The target here is translation initiation factor IF-1 from bacteria, a small protein that helps start protein synthesis on the ribosome. The binder is an antibody Fv, with a heavy chain (HC) and a light chain (LC), and residues are numbered sequentially along each chain as shown.

Target sequence: MKNNVTTIEGEVIENLPNTLFKIHLDESEKIIIGYLSGKMRKHYIKILPGDRVKVEMTPYDLDRGRIVYRKSS

Starting binder, HC then LC: VH: QVQLVQSGAEVKKPGASVKLSCKASGYTFTDYYTHWVRQAPGQSLEWLGWINPEYGVTQYSQKFQDRVTITRDTSARTSYMELSSLRSGDTAVYFCARHLDRSRGYDLEYWGKGTLVTVSS VL: DIQMTQSPDSLAVSLGERATINCKSSQSLFYKLVNKNLLAWYQQKPGQPPKVLIYWASTRLSGVPDRFSASGSGTDFTLTISSLQAADVAVYYCHQTFTSRYTFGQGTKVEIK

Modelled complex:
Amino acid sequence: MKNNVTTIEGEVIENLPNTLFKIHLDESEKIIIGYLSGKMRKHYIKILPGDRVKVEMTPYDLDRGRIVYRKSS
Amino acid sequence: QVQLVQSGAEVKKPGASVKLSCKASGYTFTDYYTHWVRQAPGQSLEWLGWINPEYGVTQYSQKFQDRVTITRDTSARTSYMELSSLRSGDTAVYFCARHLDRSRGYDLEYWGKGTLVTVSS
Amino acid sequence: DIQMTQSPDSLAVSLGERATINCKSSQSLFYKLVNKNLLAWYQQKPGQPPKVLIYWASTRLSGVPDRFSASGSGTDFTLTISSLQAADVAVYYCHQTFTSRYTFGQGTKVEIK
């Protein structure tokens, strides 16, 4: 239970160096640092400011999350 | 042990700017946000903003966002807070702080001793 | 921004008696990632920086005496000092970190009657 991954939706605000992203989370409106999942890297998924994403987070790191999905427009 | 060492007191005239520093030790500077909080004499605490020192990402209080700038120098393990267009109401003690360990939330566990900024004509 | 309102503004309590401070937020502070309310209580003595006593609404930090306890959820929160001591004379603040723009309550001054 305490090790559960929580998936949270958000918006990419800005690309950062080293394939990182500034993400504004929906409900809390928190700003976190996102990184691509290995699967998304392997598939060359391109993330741009304004994109909607799903981010996996754990209670053990409140400032970073793993991007696992980009919503197709 | 965690320490936040702040720069010395400042006396400024209205309309000037002030830039304060906060040097961190005893922890990995880039792993924790640095926060800035002020307190005018006899008044409540006011949160000014935070910086993610690794990437320079910031968030500011809505009240101060047009006048406050928070920066850092990662090699010096130092955060800076600059407040522009000073007025007498900006007379306060300015604190820097670091939040709890990464897994225990965002509350401000370690504080500097504060820097008094006096704005007078 | 989330408004944080404390009551009362000041409180005079006899030594050994109970002190109770209330805090109300303008919206829920429950954060599903940690399954906790992101509400903390700070103590500030004159000439010192604030000191966090309780985080996640009810979790005492190490070294904080057992006479300090807190409860509440959603928008309504309470700090209790079960037996006031001289060392507890201070201003107490509630503080929310639910949003990325943090806010403090206005503070409650606790004095010995």
């Amino acid at each position: 239970m305490k090790n559960n991954v929580t998936t949270i939706e958000g918006e990419v605000i800005e690309n950062l160096p080293n394939t990182l992203f500034k993400i504004h989370l929906d409900e809390s409106e928190k700003i976190i640092i996102g990184y691509l999942s290995g699967k998304m890297r392997k598939h060359y998924i391109k993330i741009l400011p304004g994109d909607r994403v799903k981010v996996e987070m754990t209670p053990y790191d409140l400032d970073r999350g793993r991007i696992v999905y980009r919503k197709s427009s | 042990q965690v320490q936040l060492v702040q720069s010395g007191a400042e006396v400024k005239k209205p309309g000037a700017s002030v830039k304060l520093s906060c040097k961190a030790s005893g922890y990995t500077f880039t792993d924790y946000y640095t926060h800035w909080v002020r307190q005018a004499p006899g008044q409540s605490l006011e949160w000014l903003g935070w910086i993610n020192p690794e990437y320079g990402v910031t968030q500011y209080s809505q009240k101060f966002q047009d006048r406050v700038t928070i920066t850092r120098d990662t090699s010096a393990r130092t955060s800076y807070m600059e407040l522009s267009s000073l007025r007498s109401g900006d007379t306060a003690v300015y604190f820097c702080a670091r939040h709890l360990d990464r897994s225990r939330g965002y509350d401000l566990e370690y504080w500097g001793k504060g820097t008094l900024v006096t704005v007078s004509s | 921004d989330i408004q944080m309102t404390q009551s009362p503004d000041s409180l005079a309590v006899s030594l050994g008696e109970r002190a109770t401070i209330n805090c109300k937020s303008s919206q829920s502070l429950f954060y599903k990632l940690v399954n906790k309310n992101l509400l903390a209580w700070y103590q500030q003595k004159p000439g010192q920086p604030p000191k966090v006593l309780i985080y996640w609404a009810s979790t005492r930090l190490s070294g904080v005496p057992d006479r300090f306890s807190a409860s509440g959820s959603g928008t309504d929160f309470t700090l209790t000092i079960s037996s006031l001591q001289a060392a507890d004379v201070a201003v107490y603040y509630c503080h929310q970190t639910f949003t990325s723009r943090y806010t403090f309550g206005q503070g409650t001054k606790v004095e010995i009657k």

In the starting model, the HC lies over a greasy strand surface with basic edges. Trp50 packs against target Ile31, Tyr55 against Leu20 and Ile33, and Val57 against Leu16 and Lys22. The third HC loop reaches the target's 60–63 loop: Arg102 forms a salt bridge with Asp61 but also sits near the like-charged Arg64, Ser103 packs against Tyr60, and Tyr106 packs against Leu62 and hydrogen-bonds to its backbone. On the LC, Tyr31 and Phe98 cover Ser28, with Tyr31 also on Lys30, while Leu33 and Val34 fill a pocket around Met57, Thr58, Pro59 and Leu62. Everything said here about structure or binding is a structure prediction model's plausible guess; none of it has been measured.

The first substitution is HC Q59T, in the second HC loop. Against the baseline, the Q59T variant is predicted to tie on affinity. Gln59 only grazes target Ile31, and Thr59 does the same. LC Ser100 picks up a hydrogen bond to the backbone of Ile31, but the prediction hardly moves. Probably one small, marginal contact has just replaced another. The baseline stays as it is.

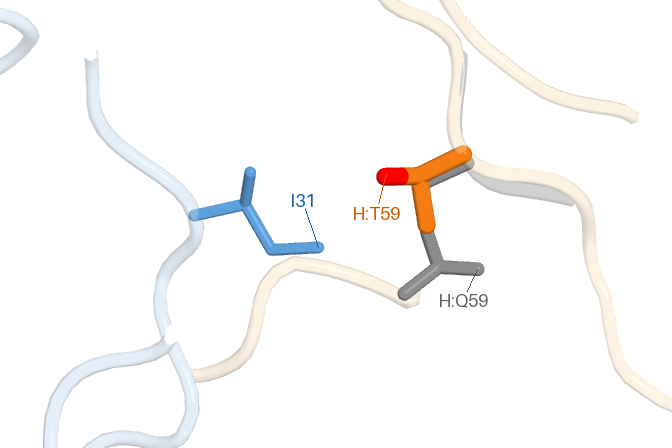
HC Q59T near target Ile31, with the old side chain in gray, the new one in orange and the target in blue. Only one of the repeated predictions is pictured each time, with dashes for its possible hydrogen bonds; the description keeps to bonds found in a majority of the models.

Next is LC V34F, in the first LC loop. For this binder, V34F is predicted to hinder binding, and by a large margin. Val34 packs against target Pro59 and Leu62. With Phe34, the model can't settle on a placement it trusts, so there are no new contacts to read. A plausible inference is that the larger ring doesn't fit the space that Val fills. The baseline keeps Val34.

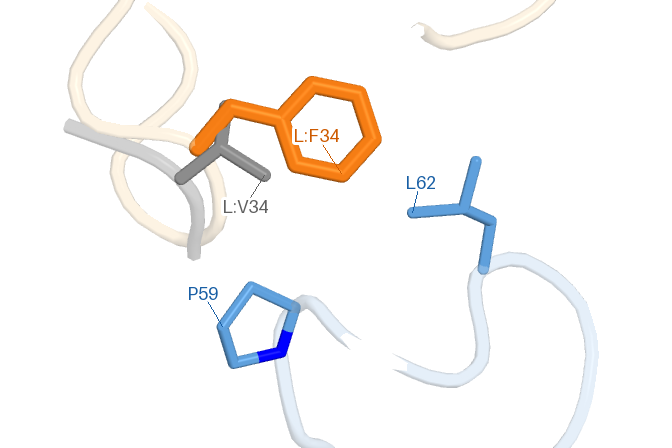
LC V34F beside target Pro59 and Leu62.

One position earlier comes LC L33S. Were the binder to take on L33S, the predicted result would be a large loss of binding. Leu33 packs against Met57, Thr58, Pro59 and Leu62 of the target, and the Ser33 variant again has no trustworthy placement. Ser is small and polar, so it likely can't replace the greasy contact Leu makes there. Leu33 stays.

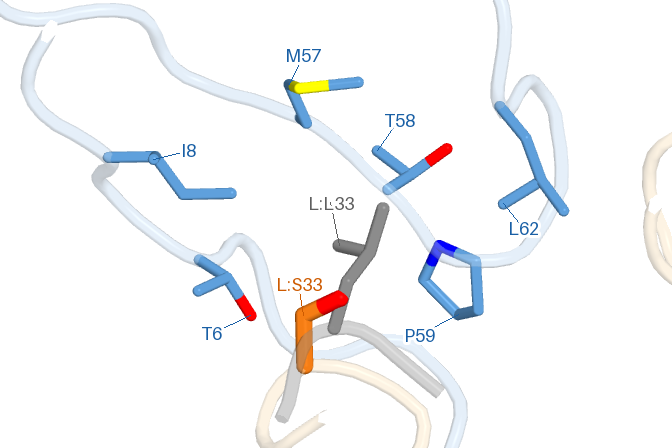
LC L33S, with the variant laid onto the earlier design's pose, near target Met57, Pro59 and Leu62.

Back on the HC, the substitution is V57L. Seemingly, the variant's predicted affinity for the target is about the same as the baseline's. Val57 packs against Leu16 and Lys22; Leu57 keeps both and adds Ile33. Both side chains are hydrophobic, which probably suits this patch, but the extra reach doesn't register as a gain. Val57 remains in the baseline.

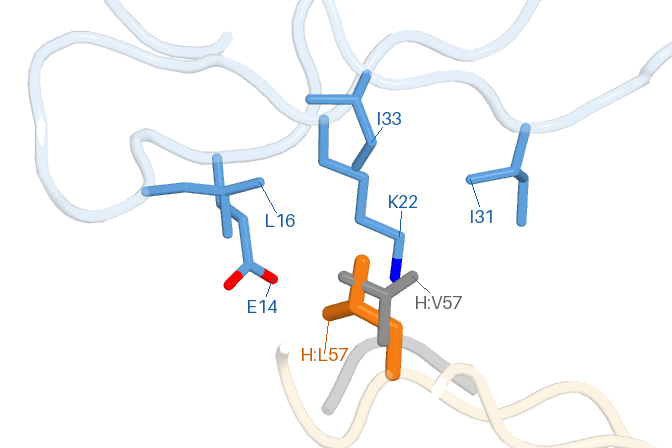
HC V57L over target Leu16, Lys22 and Ile33.

LC Y31L follows. Against the baseline, this variant is predicted to tie on affinity. Tyr31 packs against target Ser28 and Lys30, while Leu31 only brushes them. Elsewhere, HC Tyr106 gains a hydrogen bond to Asp63 and LC Ser100 one to the backbone of Ile31, which may make up for the weaker contact. Tyr31 stays.

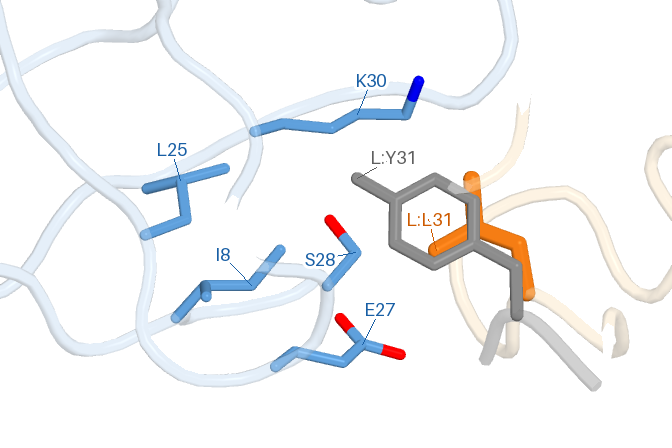
LC Y31L near target Ser28 and Lys30.

The neighboring substitution is LC K32N. For this binder, K32N is predicted to be roughly binding-neutral. Lys32 lightly touches Thr6, Thr7, Ile8 and Glu27 of the target; Asn32, which is shorter and uncharged, holds no steady contact. HC Tyr106 also loses its hydrogen bond to the Leu62 backbone. Since the prediction barely shifts, Lys32 probably contributes little. It stays in place anyway.

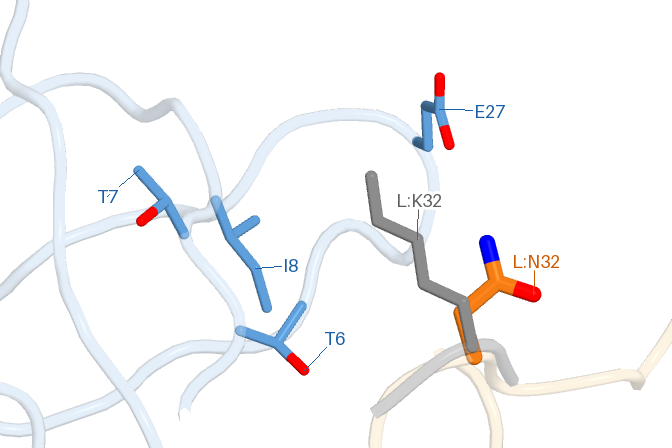
LC K32N near target Thr6, Thr7, Ile8 and Glu27.

HC position 59 comes up again, now as Q59W. Were the binder to take on Q59W, the predicted result would be a large improvement in binding. Where Gln59 merely grazes Ile31, Trp59 packs against both Ile31 and Lys22. Val57 also reaches Ile33, Thr58 forms a backbone hydrogen bond to Lys22, and Arg102 pairs backbone to backbone with Leu62, though its salt bridge with Asp61 goes. The likely reason is that a large aromatic side chain covers greasy surface that Gln and Thr leave exposed. Trp59 joins the baseline.

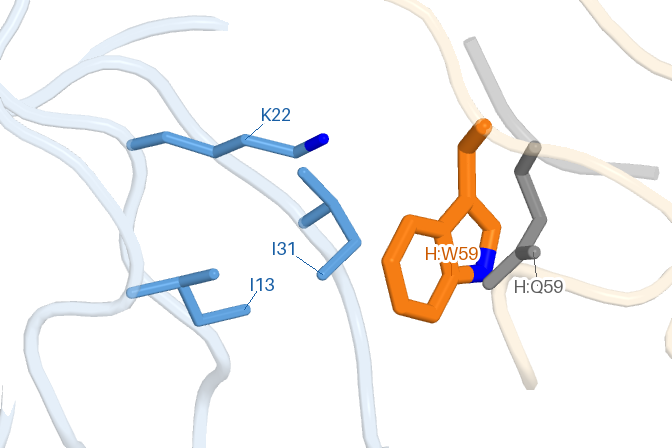
HC Q59W over target Ile13, Lys22 and Ile31.

Two HC substitutions now come together, V57S and S103G. Seemingly, the double variant's predicted affinity for the target is far lower than the baseline's. Ser57 only skims Leu16, Lys22 and Ile33, which Val57 packs against, and Gly103 only skims Pro59 and Tyr60, where Ser103 packs on Tyr60. Arg102 regains a salt bridge with Asp61 but loses its backbone pairing with Leu62. Both sites lose contact, so the damage can't be assigned to either one. Neither substitution is kept.

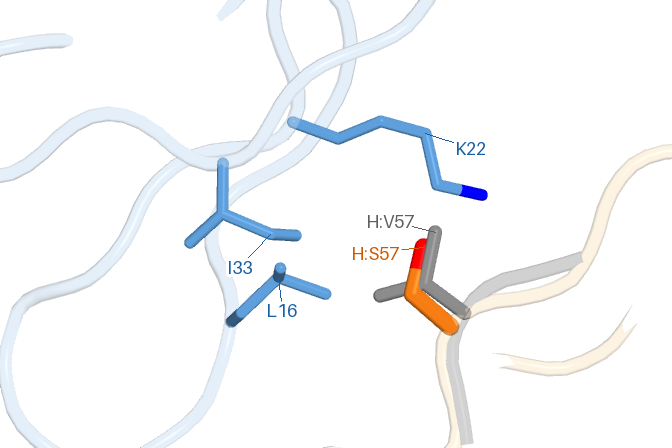
HC V57S, from the double variant, near target Leu16, Lys22 and Ile33.

HC R104S is next, in the third HC loop. Against the baseline, the R104S variant is predicted to lose on affinity. Neither Arg104 nor Ser104 has a steady contact with the target, and HC Tyr106 even gains packing on Lys30. The contacts don't explain this drop. Arg104 stays.

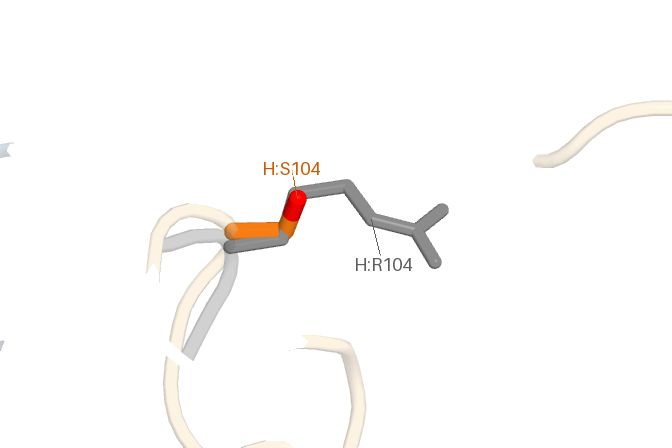
HC R104S, with no target residue close enough to be drawn.

Two positions earlier is HC R102S. For this binder, R102S is predicted to hinder binding. In the baseline, Arg102 packs against Asp61 and Asp63, forms a salt bridge with Asp63 and pairs with the Leu62 backbone. Ser102 only brushes Tyr60 and Leu62, and both Ser103's packing on Tyr60 and Tyr106's hydrogen bond to the Leu62 backbone disappear. Losing a positive charge beside two acidic residues is the likely reason. Arg102 stays.

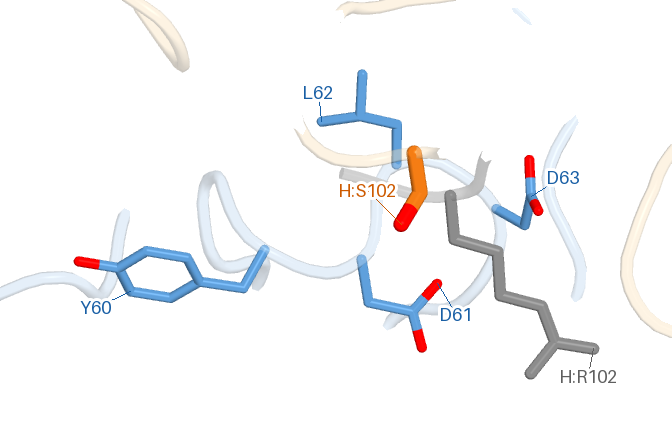
HC R102S beside target Tyr60, Asp61, Leu62 and Asp63.

LC position 31 returns as Y31H. Were the binder to take on Y31H, the predicted result would be a loss of binding. Tyr31's packing on Ser28 and Lys30 goes, and His31 just grazes Leu62. HC Arg102 also loses its packing on Asp61 and Asp63 and its backbone pairing with Leu62. His is smaller than Tyr and probably covers this spot less well. The baseline keeps Tyr31.

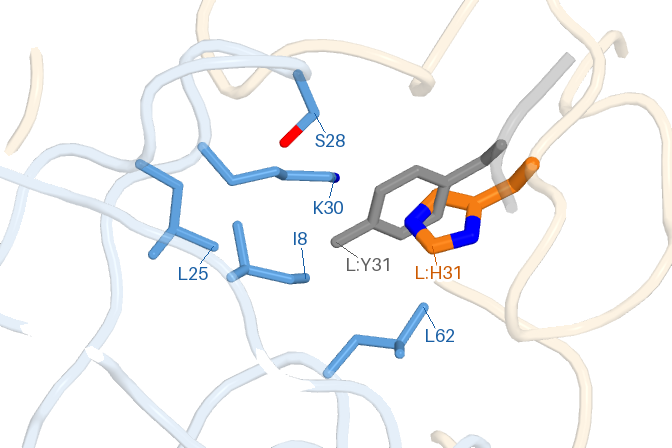
LC Y31H near target Ser28, Lys30 and Leu62.

The third LC loop now gets F98Y. Seemingly, the variant's predicted affinity for the target is higher than the baseline's. Tyr98 keeps what Phe98 has, packing on Ser28 and a backbone hydrogen bond to Lys30, while HC Arg102 loses its packing on Asp63. No new contact accounts for the gain; perhaps the added hydroxyl simply suits these polar surroundings better. Tyr98 joins the baseline.

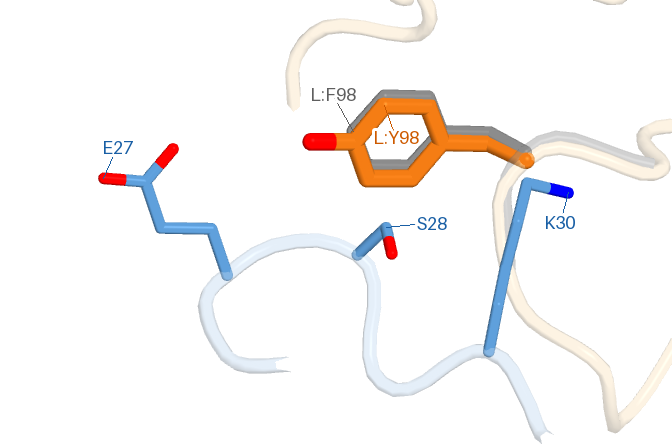
LC F98Y near target Glu27, Ser28 and Lys30.

Another pair follows, HC R104S with LC Y31L. Against the baseline, the double variant is predicted to lose on affinity. Ser104, like Arg104, has no steady contact. Leu31 leaves Ser28 and Lys30 and packs against Leu62 instead. HC Val57 loses Ile33, and Arg102 loses both its packing on Asp61 and its backbone pairing with Leu62. R104S alone is also predicted to be worse and Y31L alone about even, both on earlier baselines, so R104S may be the larger problem. Neither is kept.

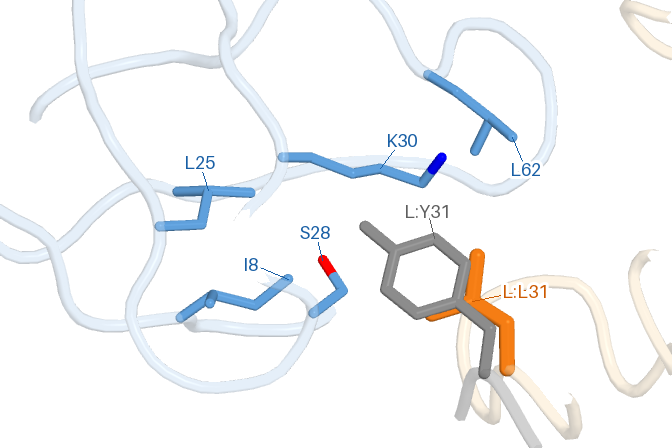
LC Y31L, from the double variant, near target Ser28, Lys30 and Leu62.

Next are HC G56D and S103T together. For this binder, the pair is predicted to help binding. Neither Gly56 nor Asp56 holds a steady contact. Thr103 lightly touches Pro59, Tyr60 and Leu62, where Ser103 packs on Tyr60. The visible gain is at HC Tyr55, which now hydrogen-bonds to target Arg64. An added negative charge may suit a surface with basic residues, but nothing here separates the two substitutions. Both join the baseline.

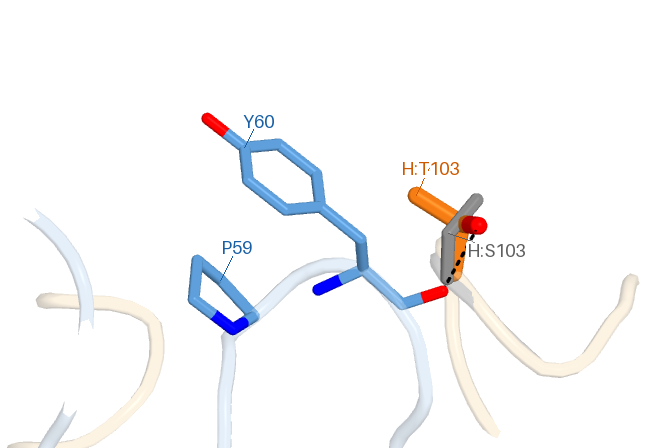
HC S103T, from the double variant, near target Pro59 and Tyr60.

HC R104S is then repeated on this updated baseline. Were the binder to take it on, the predicted result would again be a loss of binding. Residue 104 still has no steady contact either way. What goes is Tyr55's hydrogen bond to Arg64 and Arg102's backbone pairing with Leu62. Arg104 may support the loop indirectly, but the contacts don't show how. It stays.

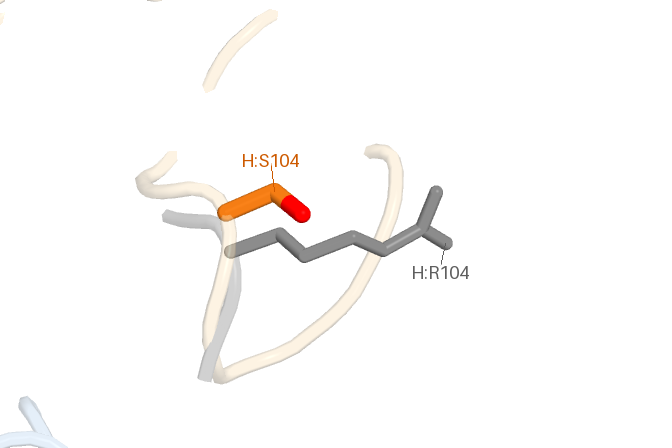
HC R104S on the updated baseline, with no target residue close enough to be drawn.

HC T58D is the next substitution. Seemingly, the variant's predicted affinity for the target is about the same as the baseline's. Asp58 keeps Thr58's backbone hydrogen bond to Lys22 and adds a salt bridge with that lysine, a natural match of opposite charges. Tyr106 gains a hydrogen bond to the Asp63 backbone, but Tyr55 loses the one to Arg64, which may cancel the benefit. Thr58 stays.

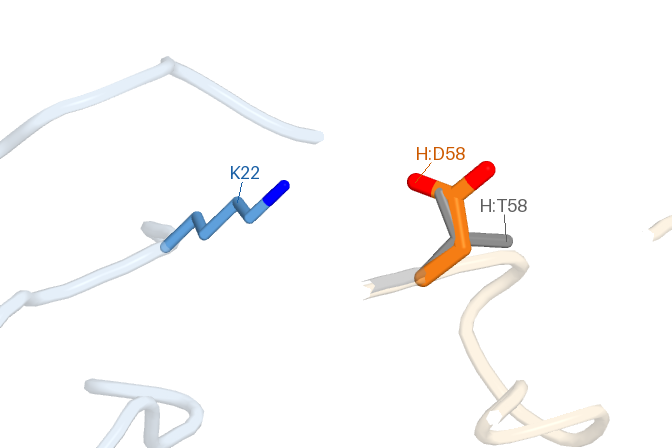
HC T58D beside target Lys22.

Then comes HC Y33I, in the first HC loop. Against the baseline, the Y33I variant is predicted to lose on affinity. Tyr33 packs against Asp63, while Ile33 hardly reaches it, and Tyr55's hydrogen bond to Arg64 goes too. A greasy side chain is probably a poor partner for an acidic residue. Tyr33 stays.

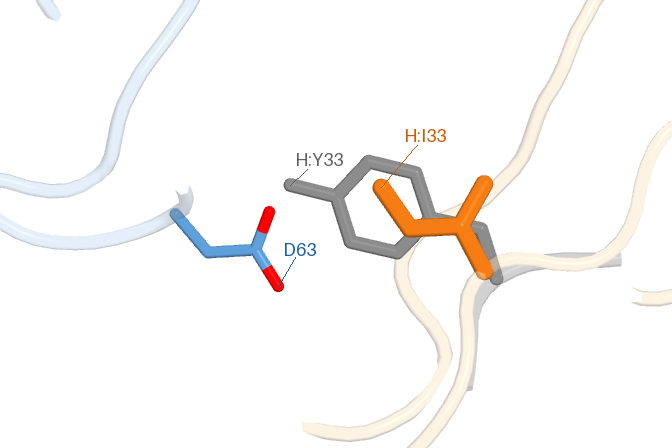
HC Y33I beside target Asp63.

The overall best design therefore carries HC G56D, Q59W and S103T plus LC F98Y, and its predicted affinity is far higher than the starting binder's.

Best design, HC then LC: VH: QVQLVQSGAEVKKPGASVKLSCKASGYTFTDYYTHWVRQAPGQSLEWLGWINPEYDVTWYSQKFQDRVTITRDTSARTSYMELSSLRSGDTAVYFCARHLDRTRGYDLEYWGKGTLVTVSS VL: DIQMTQSPDSLAVSLGERATINCKSSQSLFYKLVNKNLLAWYQQKPGQPPKVLIYWASTRLSGVPDRFSASGSGTDFTLTISSLQAADVAVYYCHQTYTSRYTFGQGTKVEIK

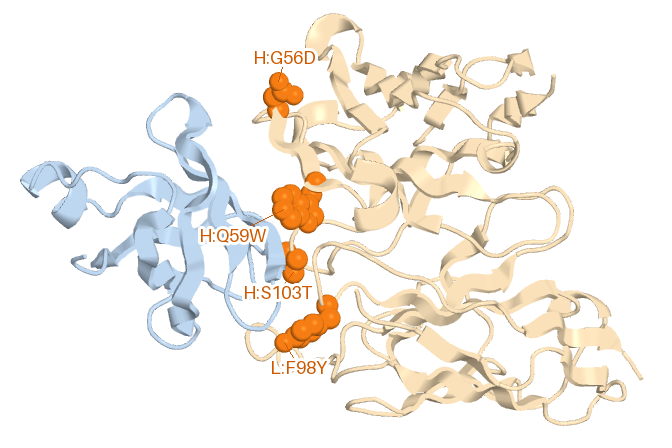
The whole complex, with the target in pale blue, the binder in pale orange and the side chains that differ from the start as orange spheres.

So what does this target want from a binder? The predictions favor a broad aromatic at HC 59, over Ile31 and Lys22; Gln and Thr are too slight there. HC 57 looks best kept hydrophobic: Val and Leu come out even, while Ser appears only in a poor double variant. At the 60–63 loop, keep Arg at HC 102 for the acidic residues and Tyr at HC 33 against Asp63. On the LC, keep Leu33 and Val34, since both a polar swap and a bulkier one are predicted to be very costly. Tyr98 is favored over Phe, and Tyr31 is safer than His, with Leu at best even. Leave HC Arg104 alone, even though its role is unclear. Asp56 and Thr103 are favored only as a pair, so their separate worth is open. And a new contact is no guarantee: V57L and T58D each add one without a predicted gain.